# Editing a minibinder against a RES domain-containing protein

Target, a RES domain-containing protein from Pseudomonadota (possibly a single domain): MRKEKLQEYLFRFEGAVFRGHNPRWSYAPNSGEGARRNGGRFNPKGVAALYTSWSQSGAWVEAQQGFRFKAQPLTICQYDVDCDNVLDLTDETVLLNCGIKPSTLSCAWLDQVTQSQTPDSWHLSKQLISAKVNAIIVPSFARGATREMKNIVFWRWSDTPPNMVKVIDDFDELTLQCGKSIR

Starting binder: MKREPYDLILLAVDKEDPGKILGEIIYPEGKQLMPKVKIKDPEKFEEIVDRYIEKINGARASELLDLLEDLGEELDELPDVKIVPMVLPRRVN

Predicted starting complex, target first:
């Protein structure tokens, strides 16, 4: 990976993203603790991350992987995003010029963890975090994902600028993660 | 002055492969994105959906999963696909 080159491709992303939650446990929609504890494709254990999807259907496809063909109903949260230092890894020019292999993104990360190896995607994520990348846009690798389905994985975020990822909950139906409990 | 905190999403998925999305409808705005889905009794389908929209918007979060599962079961025989109901917390303009 060419760290100096990647700085030319960092941009500010403003838009909406989506994430599926179990309706009974949707009180922490902005938490990265599950990913911190377990690791994910783009975060080592011990590193918090928030995995989101570009679309409602993408969020469904991602959440479905944990239920093995069970079509369980979800709460789909929408987030307002205004986040700087985003890198689009769905752009082939970005991958080529930064020296990032598509196979690093699509690697069998869970198998590598099972074999006590560090996933190729974890090496990449550590390098990007070290280079002050706050989030990446990646293809969905979930079973059933279409070619148009993209995810955004955040490593730095809060409810406020400069790297805002704020859940839409105008009726206060979800519990706030950063404030007092609502009674 | 009814409180309506949720949009309802009805996601159509393949019965044999629920990861395969065939279409969706979003209430209250209602987009028909299911050109290949056949519904036996459209009036009954909409009656069921309307009844559950009211229940869902009056429910606590702890009650939502059971209500959504019940809705899916009531719809189960009407279309030729599996319908997965979901909610989206609404933005106020």
């Amino acid at each position: 990976m060419r760290k100096e080159k990647l700085q030319e491709y960092l941009f500010r992303f403003e838009g909406a993203v989506f994430r599926g939650h179990n309706p009974r446990w949707s009180y922490a929609p902005n938490s990265g603790e599950g990913a911190r504890r377990n690791g994910g494709r783009f975060n080592p254990k011990g590193v918090a991350a928030l995995y989101t999807s570009w679309s409602q259907s993408g969020a469904w496809v991602e959440a479905q992987q944990g239920f093995r063909f069970k079509a369980q109903p979800l709460t789909i949260c929408q987030y307002d995003v205004d986040c700087d230092n985003v890198l689009d890894l769905t752009d082939e020019t970005v991958l080529l010029n930064c020296g990032i292999k598509p196979s690093t993104l699509s690697c069998a990360w869970l198998d590598q963890v099972t074999q006590s190896q560090t996933p190729d995607s974890w090496h990449l994520s550590k390098q990007l975090i070290s280079a002050k990348v706050n989030a990446i846009i990646v293809p969905s690798f979930a079973r059933g994902a279409t070619r148009e389905m993209k995810n955004i994985v955040f490593w730095r975020w809060s409810d406020t600028p400069p790297n805002m990822v704020k859940v839409i909950d105008d009726f206060d139906e979800l519990t706030l993660q950063c404030g007092k409990s609502i009674r | 002055m009814k409180r309506e905190p949720y949009d309802l999403i009805l996601l159509a998925v393949d019965k044999e492969d629920p990861g395969k999305i065939l279409g969706e409808i979003i209430y209250p705005e209602g987009k028909q994105l299911m050109p290949k889905v056949k519904i036996k009794d459209p009036e009954k389908f909409e009656e069921i959906v309307d009844r559950y929209i009211e229940k869902i918007n009056g429910a606590r979060a702890s009650e939502l999963l059971d209500l959504l599962e019940d809705l899916g079961e009531e719809l189960d025989e009407l279309p030729d696909v599996k319908i997965v109901p979901m909610v989206l917390p609404r933005r106020v303009n």

Every structure and outcome described here was computed, and none was measured.

## Step 1: L68M

With L68M, the modelled interface improved. Leucine at this position in the binder's second helix had rested against target P73, while methionine also reached P23. Its longer, flexible side chain probably spanned the two proline rings better. The edited binder became the parent, the design on which the next edits were made and against which they were judged.

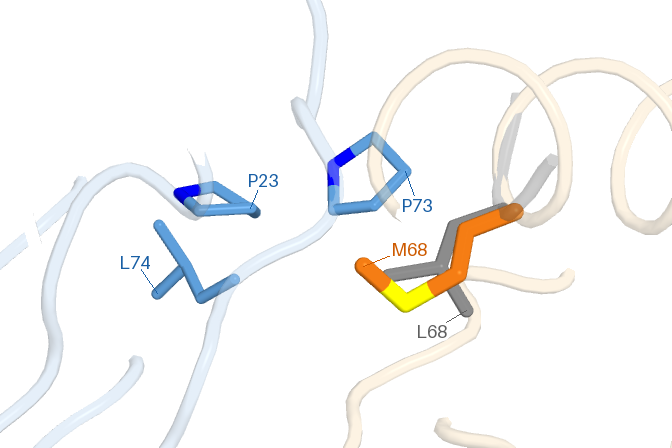
L68M beside target P23, P73 and L74, with the old side chain gray, the new one orange and target residues blue. These views use one predicted model apiece and draw its polar contacts as dashes; the discussion ignores those that don't recur across predictions.

## Step 2: E4T, P18W, S62D, R90N

E4T, P18W, S62D and R90N brought a large predicted loss. Binder loop residue P18 had touched target A71 and hydrogen-bonded through its backbone to W60; the other edited residues had only grazed the target. None of the replacements held a steady contact. The binder shifted, and its R3 lost a salt bridge to target E173. The parent was kept.

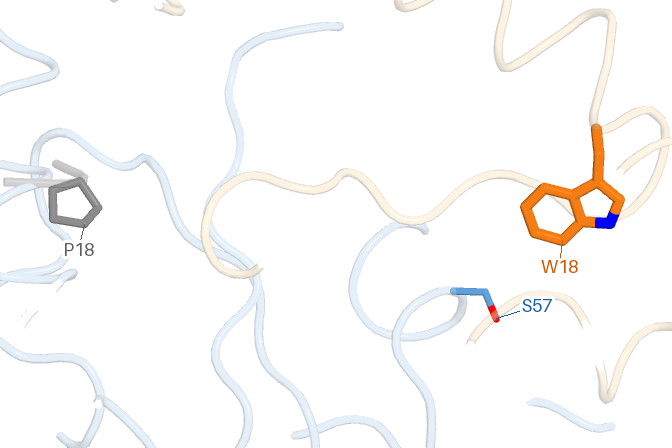
P18W and target S57, with the old binder laid onto the new pose.

## Step 3: V87T

V87T made the modelled interface deteriorate sharply. Position 87, in the binder's third strand, paired backbone to backbone with target L74 and I76. Threonine preserved that pairing but lost valine's packing against target T75. Trading a methyl for a hydroxyl that found no partner may have been costly in this parent, and the edit was dropped.

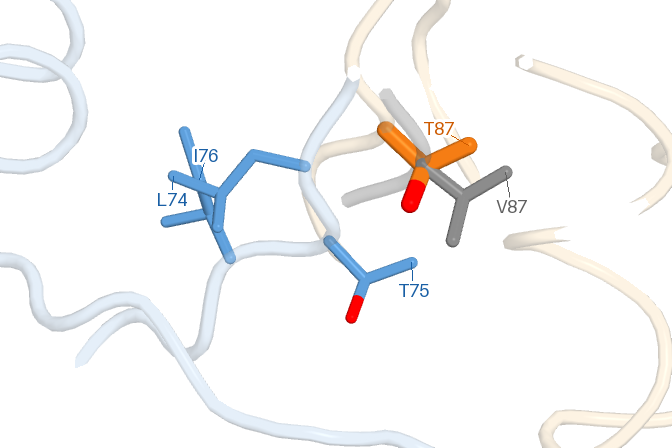
V87T with target L74, T75 and I76.

## Step 4: M68L, V84I, M86V, P89Y

A large predicted loss followed M68L, V84I, M86V and P89Y. Binder L68 gave up target P23, the shorter V86 no longer reached target L74, and I84 kept valine's contacts. Unlike proline, tyrosine has a backbone NH, and binder Y89 extended the strand pairing to target I76 and Q78. Thinner packing elsewhere may have outweighed those bonds. The parent stood.

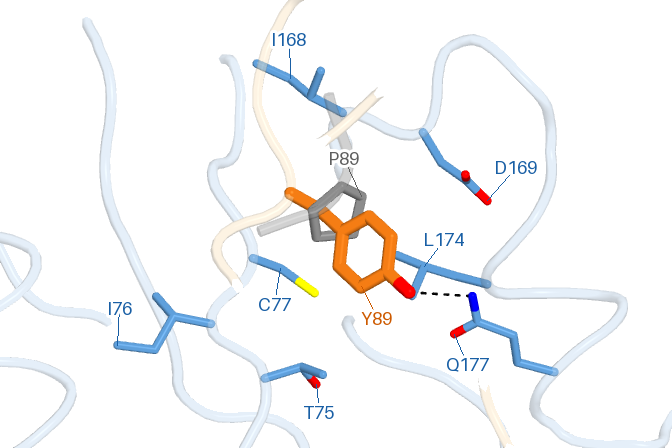
P89Y among target T75, I76, C77, I168, L174 and Q177.

## Step 5: G19H, L65Y, V87T

Under G19H, L65Y and V87T, the modelled interface deteriorated greatly. Binder H19 reached target R143 from a loop, Y65 kept leucine's contacts except target Q72, and T87 hydrogen-bonded to target T75. Binder P18 lost its bond to target W60, and M86 slipped off target L74. These modest changes did not clearly explain the result, and the set was discarded.

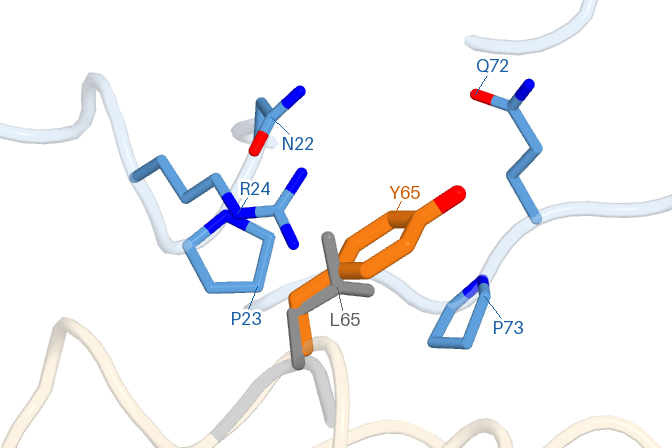
L65Y beside target N22, P23, R24, Q72 and P73.

## Step 6: Y6F, M68L, P89K, R91K

Y6F, M68L, P89K and R91K produced a heavy predicted loss. Binder F6 let go of target E173, L68 lost target P23, and K89 lacked proline's packing on target T75 and L174. Near the binder's C-terminus, K91 retained arginine's charge but neither its salt bridge to target D80 nor its contact with I168, suggesting that reach and shape mattered too. No edit was retained.

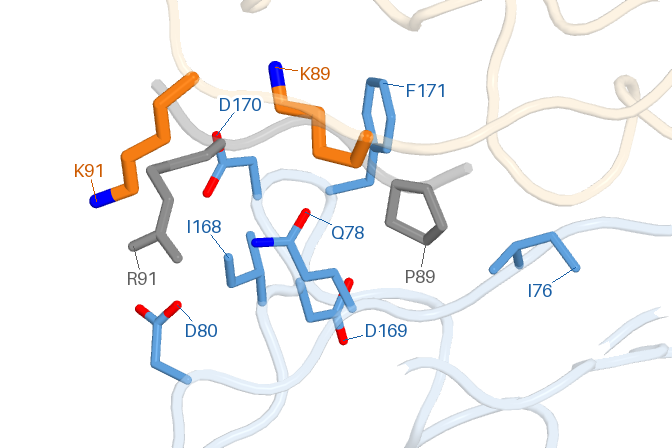
P89K and R91K with target I76, Q78, D80, I168 and F171.

## Step 7: P18N, A61P, V87T

The modelled interface deteriorated substantially with P18N, A61P and V87T. Binder N18 lost proline's contacts with target W60 and A71, and P61, in the second helix, merely brushed the target Q177 that alanine had packed against. Binder T87 again bonded to target T75, but the pose moved. Moving prolines changes backbone flexibility, which may have contributed. The parent remained.

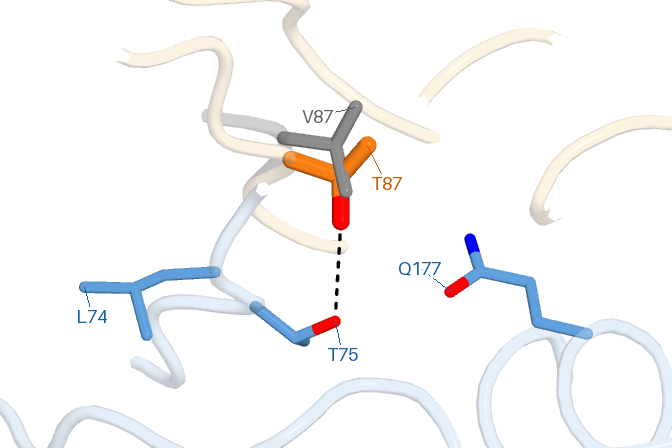
V87T with target L74, T75 and Q177.

## Step 8: L65Y, L88Q, P89Y

L65Y, L88Q and P89Y gave a predicted gain. Binder Y89 added a backbone bond to target I76, hydrogen-bonded to H21 and Q177, and spread its packing from T75 and L174 to I76, C77 and E173. A ring tipped with a hydroxyl plausibly suited this partly polar surface. Binder Q88 kept target I76 and exchanged contact with C77 for a hydrogen bond to Q56, while Y65 lost target Q72.

Both tyrosines had appeared in losing sets, so context evidently mattered. The three edits passed together into the new parent.

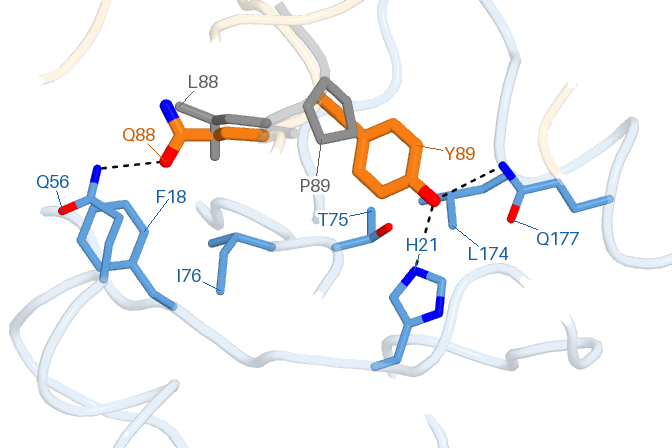
P89Y and L88Q with target F18, H21, Q56, T75, I76, L174 and Q177.

## Step 9: A61P, M68L, Q88M, Y89P

A61P, M68L, Q88M and Y89P led to a steep predicted loss. Binder P61 still touched target Q177, but L68 held only target P73, and M88 replaced the bond to target Q56 with packing on F18. Proline at binder position 89 kept only target T75. Removing so many polar links probably hurt, and the parent was unchanged.

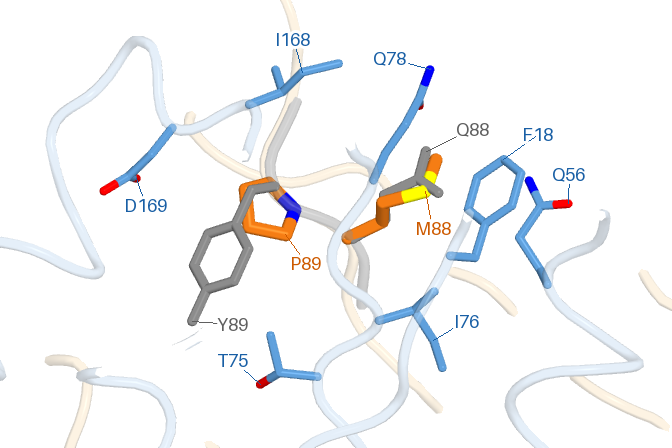
Y89P and Q88M near target F18, Q56, T75, I76 and Q78.

## Step 10: R3L, E4V, Y89W, R91Y

After R3L, E4V, Y89W and R91Y, the modelled interface deteriorated severely. Binder L3 and Y91 could not reproduce the arginines' salt bridges to target E173 and D80, and V4 made no lasting contact. Binder W89 packed against target T75, I76 and L174 without tyrosine's hydrogen bonds. Hydrophobic bulk seemed a poor substitute along this acidic stretch, and the set was rejected.

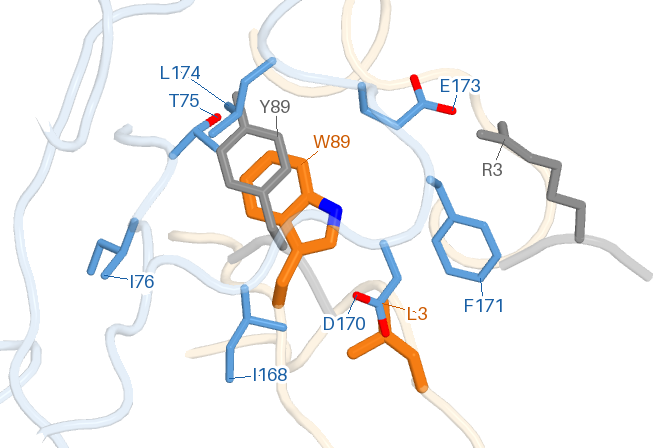
Y89W and R3L with target T75, I76, F171, E173 and L174.

## Step 11: E24L, A61R, M86P, R90S

E24L, A61R, M86P and R90S caused a large predicted loss. The binder could no longer be placed reliably, so its new contacts were unknown. In the parent, E24 had bonded to target S57, A61 had touched target Q177, and R90 had been peripheral. Binder M86 had lain against target Q56, W60, L74 and I76, and proline there may have distorted the pairing strand. The parent stayed.

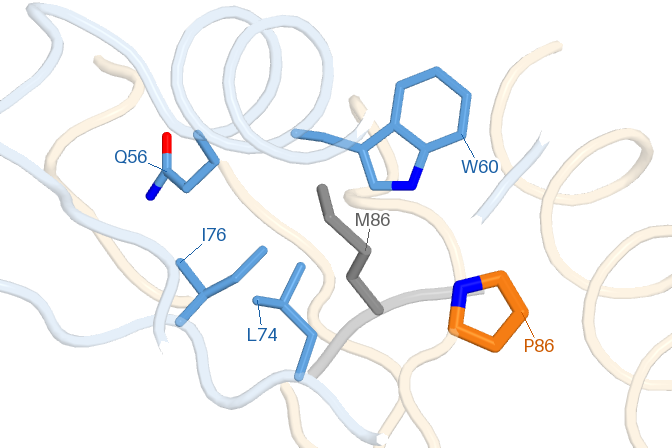
M86P with target Q56, W60, L74 and I76.

## Step 12: Q88V

On its own, Q88V gave a predicted loss. Valine still packed against target I76 but could not hydrogen-bond to Q56. Farther away, binder D66 lost its salt bridge to target R24. The comparison suggested that glutamine's length and amide were useful here, and it was kept.

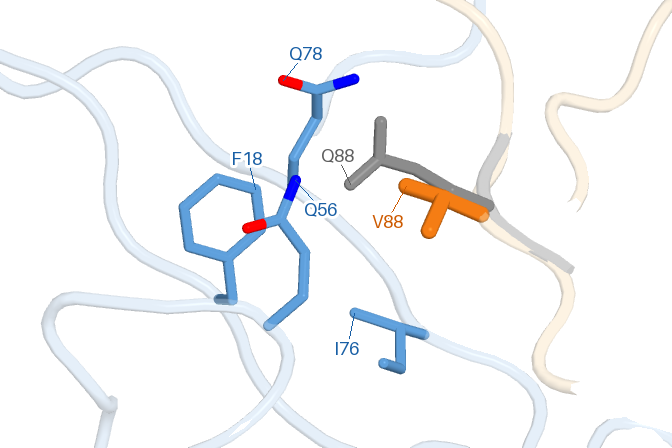
Q88V beside target F18, Q56, I76 and Q78.

## Step 13: P18L, E69V, Y89F

The predicted loss from P18L, E69V and Y89F was large. Binder L18 gained packing on target F69 and K70, and V69 kept glutamate's contact with target P73. Binder F89 packed broadly but lost the bonds to target H21, Q177 and the I76 backbone. The missing hydroxyl was a plausible cause, though it was not tested alone. The parent was retained.

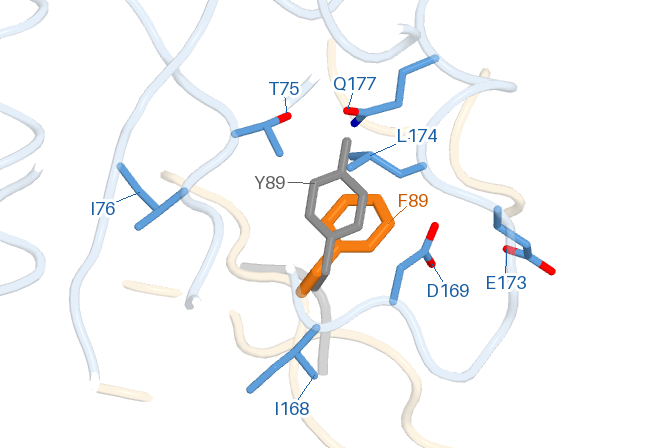
Y89F among target T75, I76, D169, E173, L174 and Q177.

## Step 14: G19H, I26T, V87T, V92A

Together, G19H, I26T, V87T and V92A improved the modelled interface. Binder H19 packed against target Q64 and R143, which glycine had not reached, and T87 swapped packing on target T75 for a hydrogen bond. Binder T26 had no steady contact, while A92 preserved valine's hold on target D170 and F171. Elsewhere, binder Y65 bonded to target Q72, and the Y89 backbone to target Q78.

The T87 bond had also formed in steps 5 and 7, so it could not explain the gain alone. All four edits were carried forward.

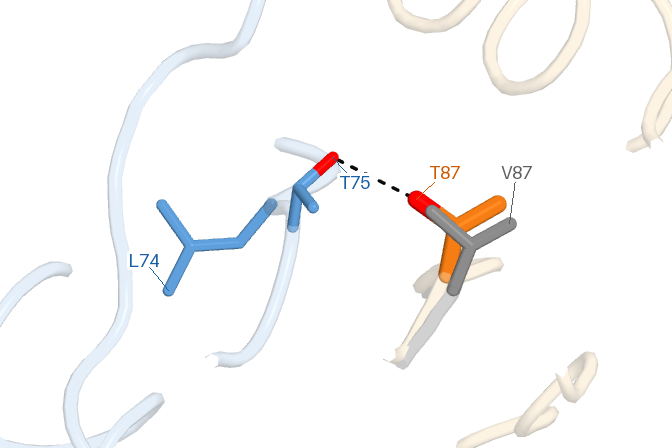
V87T with target L74 and T75.

## Step 15: Y6K

Y6K alone made the modelled interface deteriorate markedly. Tyrosine, in the binder's first strand, had packed against and hydrogen-bonded to target E173. Despite its positive charge, lysine did not pair with that glutamate and instead made a backbone bond to target Q78. The pose shifted, and binder R3 and P5 left target F171. Tyrosine had probably helped anchor this end, and it stayed.

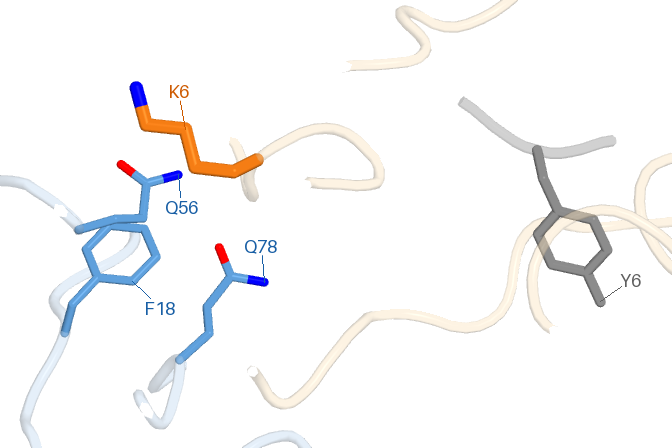
Y6K with target F18, Q56 and Q78, the old binder laid onto the new pose.

## Step 16: I21L, Y65Q, T87H

I21L, Y65Q and T87H resulted in a large predicted loss. Binder L21 kept target S57 but lost W60 and V61. Binder Q65 bonded to the target P73 backbone but surrendered tyrosine's packing on N22 and P73 and its bond to Q72. Binder H87 preserved threonine's bonds, so reduced packing at the other sites seemed the likelier cause. The set was dropped.

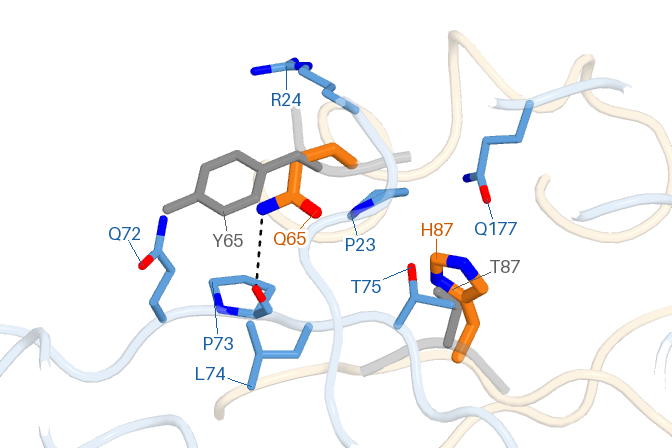
Y65Q and T87H with target P23, R24, Q72, P73, L74 and T75.

## The final design

The best design came from step 14: MKREPYDLILLAVDKEDPHKILGEITYPEGKQLMPKVKIKDPEKFEEIVDRYIEKINGARASELYDLMEDLGEELDELPDVKIVPMTQYRRAN

It carried G19H, I26T, L65Y, L68M, V87T, L88Q, P89Y and V92A. Its interface was confidently predicted and far better than that modelled for the start.

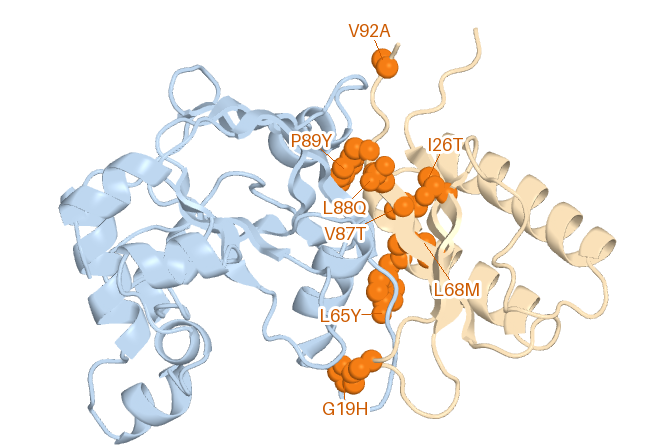
The final complex, target pale blue and binder pale orange, with side chains that differ from the start as orange spheres.

## What the target wants

The predictions favored a binder strand pairing with target L74 to Q78, with glutamine at 88 reaching target Q56 and tyrosine at 89 combining packing with a bond to target H21. Threonine at 87 succeeded only in one combination.

Around that strand, they favored hydrophobic binder residues I21, V84 and M86 against target W60, and M68 and Y65 over target P23 and P73. At the acidic edge, binder R3 and Y6 met target E173, and R91 met target D80. Of these preferences, single edits directly supported only M68, Q88 and Y6.

The predictions argued against lysine at binder position 6 and valine at 88. With less certainty, since the edits came in groups, they also disfavored replacing the terminal arginines R3 and R91, substituting P18 or Y89, and introducing proline at 61 or 86.